The target was 6,7-dimethyl-8-ribityllumazine synthase from Aeropyrum pernix.

Target sequence: MSCGDKIRIAIVVSEFNYDVTRVMEEKAIDHARFLGAEVSLVARSPGTFDTPFIVSRLLATHSEVDAVAVLGAVIKGDTKHDEVVAHQAARKLLDLSIEYGKPVTLGIIGPGASRLEAIERAEEYARRAVESAVKLARRSKELSGEC

Starting antibody Fv, numbered sequentially along each chain: VH: DVQLQESGPSLVKPSQTLSLTCSVTGDSVTAGRWSWIRKFPGNRLEYMGFVQFTGVRVYNPSLKSRISITRDTSKNQYYLDLNSVTTEDTATYYCANRRGAYWGQGTLVTVSA VL: DIVLTQSPATLSVTPGNSVSLSCRASQSVNTALHWYQQKSHESPRLLIKYADELFSGIPSRFSGSGSGTDFTLSINSVETEDFGMYFCQQGYINPGTFGGGTKLEIK

All structures and binding outcomes described here were computed, not measured.

The first variant, with histidine in place of VH Arg99, glycine in place of VL Tyr50 and glutamine in place of VL Tyr92, was predicted to be severely damaging. It gave no reliable model of the complex, and the starting Fv remained the working design. Tyr50 had rested against target Arg8 and Glu64, and Tyr92 against target Ser40 and His62. Losing both rings probably outweighed any relief of repulsion between Arg99 and target Lys141.

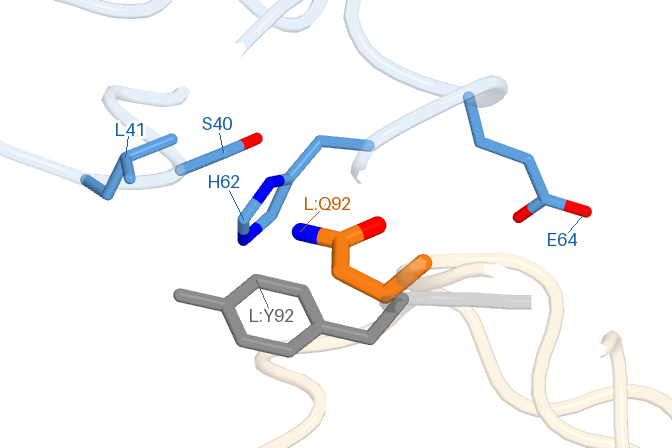
Glutamine in place of VL Tyr92, overlaid on the earlier pose near target Ser40 and His62, with the old side chain gray, the new one orange and target residues blue. The close-ups each come from a single predicted structure, whose polar contacts are dashed; a bond that most other predictions lack is treated as absent in the text.

Asparagine in place of VH Thr54, aspartate in place of VL Asn30 and glycine in place of VL Thr31 were expected to make a much weaker binder. No dependable pose emerged. Asn30 had hydrogen-bonded to the backbone of target Val39 and Ser40, and Thr31 to target Glu38. Glycine has no hydroxyl to offer, and aspartate may have been repelled by that glutamate.

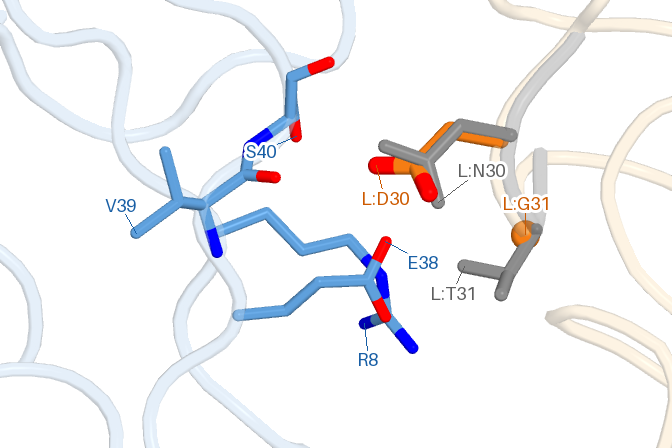
Aspartate in place of VL Asn30 and glycine in place of VL Thr31, overlaid on the earlier pose near target Glu38, Val39 and Ser40.

Pairing asparagine in place of VL Thr31 with glycine in place of VL Tyr92 was predicted to be highly damaging. The binding mode became uncertain. Glycine could not reproduce the ring's packing on target Ser40 and His62, and asparagine may have fitted target Glu38 less well than threonine.

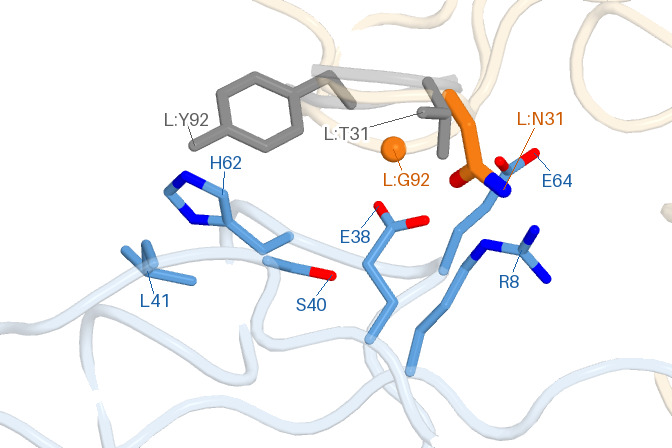
Asparagine in place of VL Thr31 and glycine in place of VL Tyr92, overlaid on the earlier pose near target Glu38, Ser40 and His62.

A variant with valine in place of VH Arg98, lysine in place of VH Arg99 and isoleucine in place of VL Asn94 was expected to be a far weaker binder. It could not be placed reliably. Arg98 had no stable target contact, and lysine kept the charge of Arg99. Asn94 had packed on target Thr61 and formed a backbone hydrogen bond with it, which branched isoleucine might have disturbed.

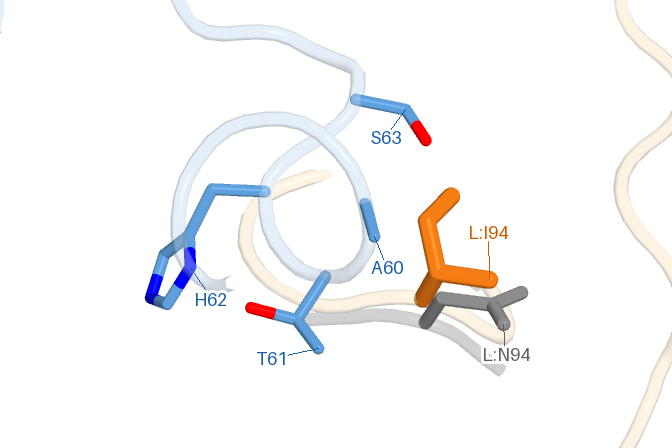
Isoleucine in place of VL Asn94, overlaid on the earlier pose near target Ala60 through Ser63.

Serine in place of VH Thr54 and isoleucine in place of VH Val56 were predicted to be tolerated, with no clear gain, and were not kept. Both threonine and serine only grazed the target. Isoleucine extended valine's packing on target Tyr100 to Glu99, but offered nothing to complement that residue's charge.

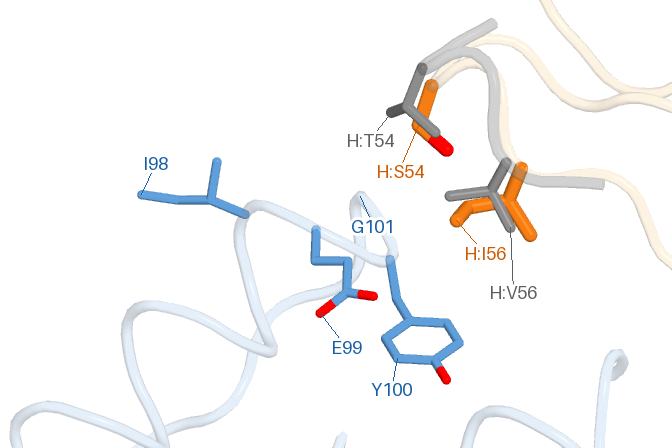
Serine in place of VH Thr54 and isoleucine in place of VH Val56, near target Glu99 and Tyr100.

Lysine in place of VH Val56, together with proline in place of VL Gly96, was predicted to be advantageous, and this variant became the working design. Lysine still packed on target Tyr100 and added a salt bridge to Glu99, a plausible benefit of a long aliphatic chain with a charged tip. Neither residue at VL 96 held a target contact, though proline may have stiffened CDR-L3. Elsewhere, VH Ala31 gained packing on target Ser144, while VL Asn30 and Tyr92 loosened their hold on target Val39 and Ser40, respectively.

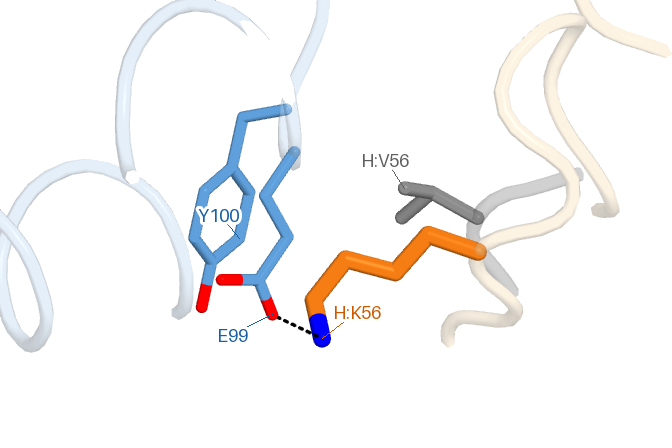
Lysine in place of VH Val56, beside target Glu99 and Tyr100.

With isoleucine in place of both VH Ala31 and VH Val58, the Fv was expected to be a stronger binder, and both mutations were carried forward. Ile31 presented a larger side chain to target Ser144. Ile58 brushed target Ala60, Ser63 and Tyr100, where valine had reached only Ser63. Fuller packing may have helped, as may a new salt bridge between VH Arg99 and target Glu146.

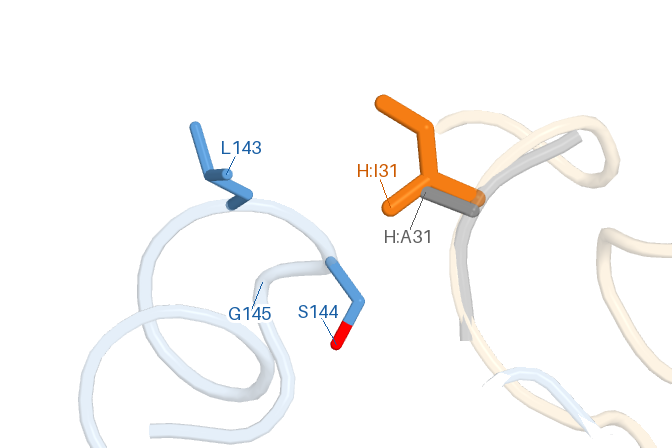
Isoleucine in place of VH Ala31, near target Leu143, Ser144 and Gly145.

Glycine in place of VH Phe50, leucine in place of VL Lys49 and tyrosine in place of VL Asn94 were predicted to be very damaging. No trustworthy pose was found. Phe50 had packed on target Ser63, and the framework residue Lys49 had paired with target Asp5. Asn94 by now hydrogen-bonded to target Ala60, Thr61 and Ser63, in a spot perhaps too tight for tyrosine. Any of these changes could have been responsible.

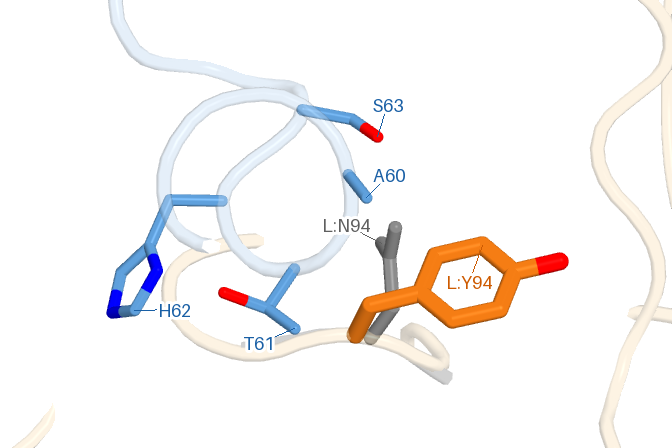
Tyrosine in place of VL Asn94, overlaid on the earlier pose near target Ala60 through Ser63.

A variant carrying asparagine in place of VH Arg33 and aspartate in place of VL Glu53 was expected to be a weaker binder and was dropped. Arg33 had bonded to the backbone of target Tyr100 and paired with Glu146, although it lay near the positive Lys102. Asparagine made no lasting contact, and VH Gln52 also lost its bond to target Tyr100. The shorter Asp53 gave up the salt bridge to target Arg8 yet stayed near the negative Asp5, probably a poor trade.

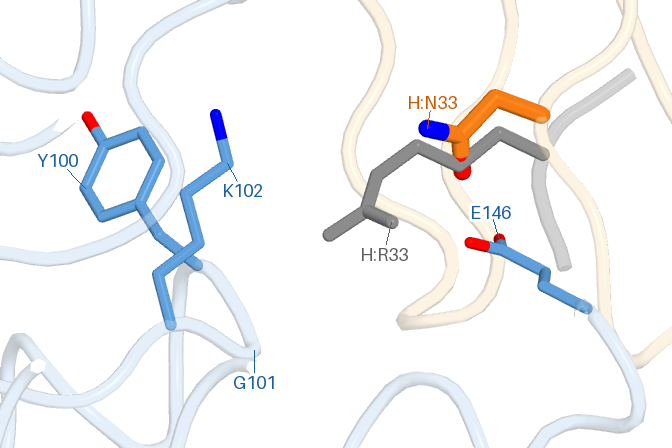
Asparagine in place of VH Arg33, near target Tyr100, Lys102 and Glu146.

Alanine in place of VH Thr30 and leucine in place of VL Ile93 were predicted to be neutral, leaving the working design unchanged. VH position 30 had no stable target contact either way. Leucine packed on target Thr61 as well as His62, but VH Arg99 lost its salt bridge to target Glu146.

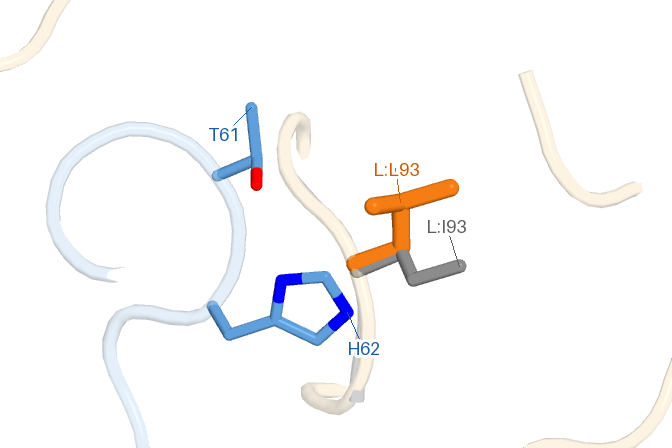
Leucine in place of VL Ile93, beside target Thr61 and His62.

Combining aspartate in place of VH Arg33, leucine in place of VH Gln52 and leucine in place of VL Ile93 was predicted to be advantageous, and all three entered the working design. Leu52 traded a backbone hydrogen bond for packing on target Tyr100, and Leu93 packed on target Thr61 instead of His62. Asp33 held no target contact but removed a positive charge near target Lys102. VH Arg98 exchanged a salt bridge to target Glu64 for a bond to the Ser63 backbone, itself nearing Lys102, and VL Tyr92 lost its bond to target Ser40. Since Leu93 had brought no gain in the previous variant, the VH pair seemed the likelier cause.

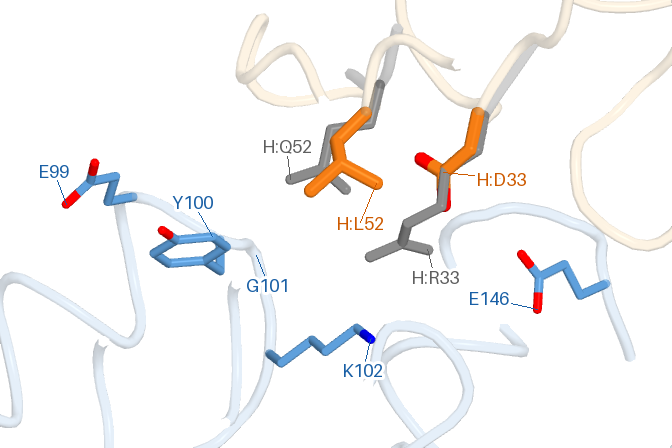
Aspartate in place of VH Arg33 and leucine in place of VH Gln52, near target Tyr100, Lys102 and Glu146.

Phenylalanine in place of VL Tyr50 and tryptophan in place of VL Leu93 were predicted to be tolerated, without improvement, and were not adopted. Phenylalanine lost the hydrogen bond to target Glu64 but packed on both it and Arg8, suggesting that the ring mattered more than the hydroxyl. Tryptophan packed on target His62 rather than Thr61, and VL Tyr92 regained its contacts with target Ser40.

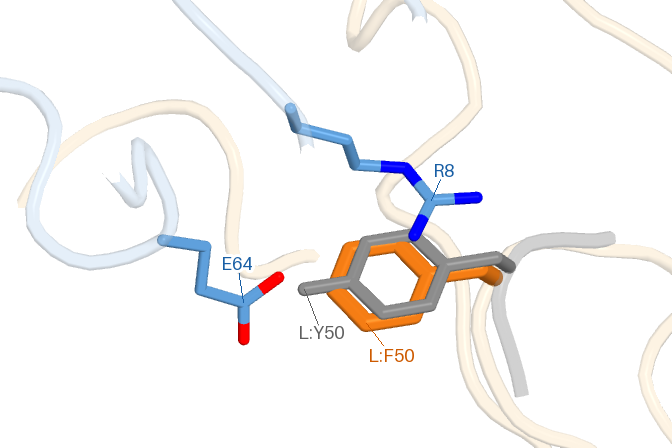
Phenylalanine in place of VL Tyr50, beside target Arg8 and Glu64.

Serine in place of VH Thr54, tyrosine in place of VL Phe55 and serine in place of VL Asn94 were expected to give a much weaker binder. The pose was unreliable. Phe55 had no stable target contact, and Ser54 had been tolerated earlier, although Thr54 now packed on target Glu99 and bonded to its backbone. Suspicion fell mainly on position 94, where serine may have been too short to sustain asparagine's network with target Ala60, Thr61 and Ser63.

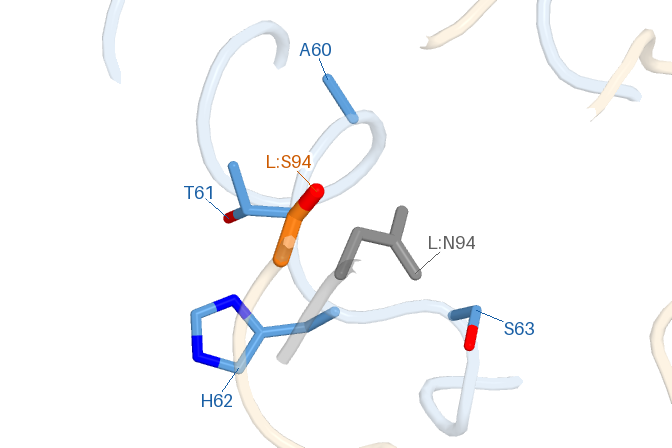
Serine in place of VL Asn94, near target Ala60 through Ser63.

Proline in place of VH Lys56, arginine in place of VL Thr31 and methionine in place of VL Tyr92 were predicted to be severely damaging. No convincing complex was modelled. Proline could not form the salt bridge to target Glu99, and methionine lacked the ring that had lain against target His62. Arginine suited the charge of target Glu38 but may have been too bulky for threonine's close contact.

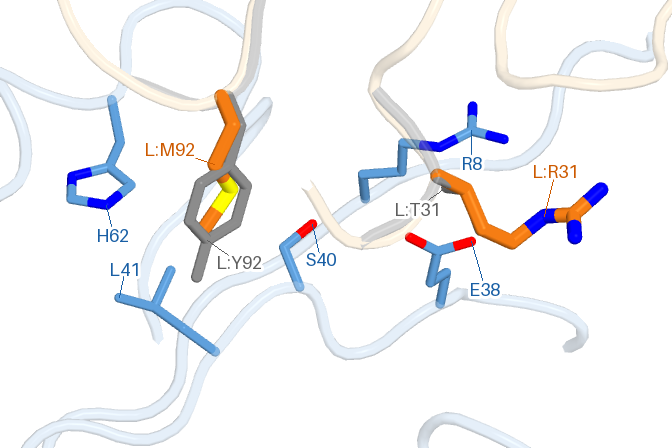
Arginine in place of VL Thr31 and methionine in place of VL Tyr92, overlaid on the earlier pose near target Glu38 and His62.

The best design carried VH Ile31, Asp33, Leu52, Lys56 and Ile58 with VL Leu93 and Pro96. It had a confidently modelled interface and was expected to be a far stronger binder than the starting Fv.

Final sequence: VH: DVQLQESGPSLVKPSQTLSLTCSVTGDSVTIGDWSWIRKFPGNRLEYMGFVLFTGKRIYNPSLKSRISITRDTSKNQYYLDLNSVTTEDTATYYCANRRGAYWGQGTLVTVSA VL: DIVLTQSPATLSVTPGNSVSLSCRASQSVNTALHWYQQKSHESPRLLIKYADELFSGIPSRFSGSGSGTDFTLSINSVETEDFGMYFCQQGYLNPPTFGGGTKLEIK

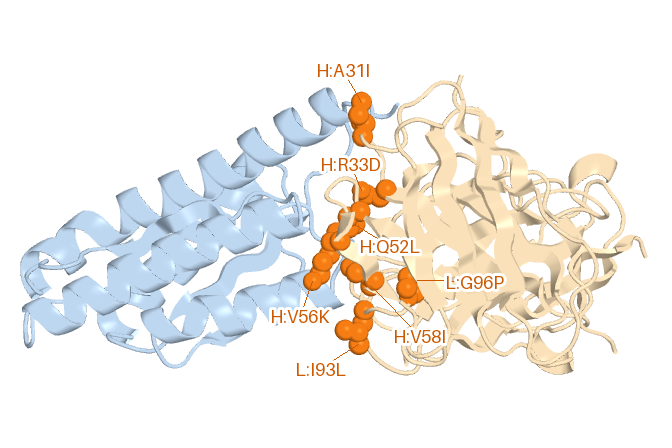
The final complex, with the target pale blue, the binder pale orange and side chains that differ from the start as orange spheres.

Overall, the predictions favored a CDR-H2 that covered target Glu99 and Tyr100, with a long positive side chain at VH 56 and a hydrophobic one at VH 52. They also favored isoleucine at VH 31, against target Ser144. The target stretch from Ala60 to Glu64 was best served by asparagine at VL 94, aromatic rings at VH 50, VL 50 and VL 92, and any of several hydrophobic residues at VL 93. Small polar Asn30 and Thr31 in VL suited target Ser40 and Glu38, while VL Lys49 and Glu53 complemented target Asp5 and Arg8.

The changes to avoid were removing those rings, shortening VL Glu53, and replacing VL Thr31 or Asn94. Every variant that did so was predicted to bind more weakly, though each carried several mutations, so no single position was proven essential.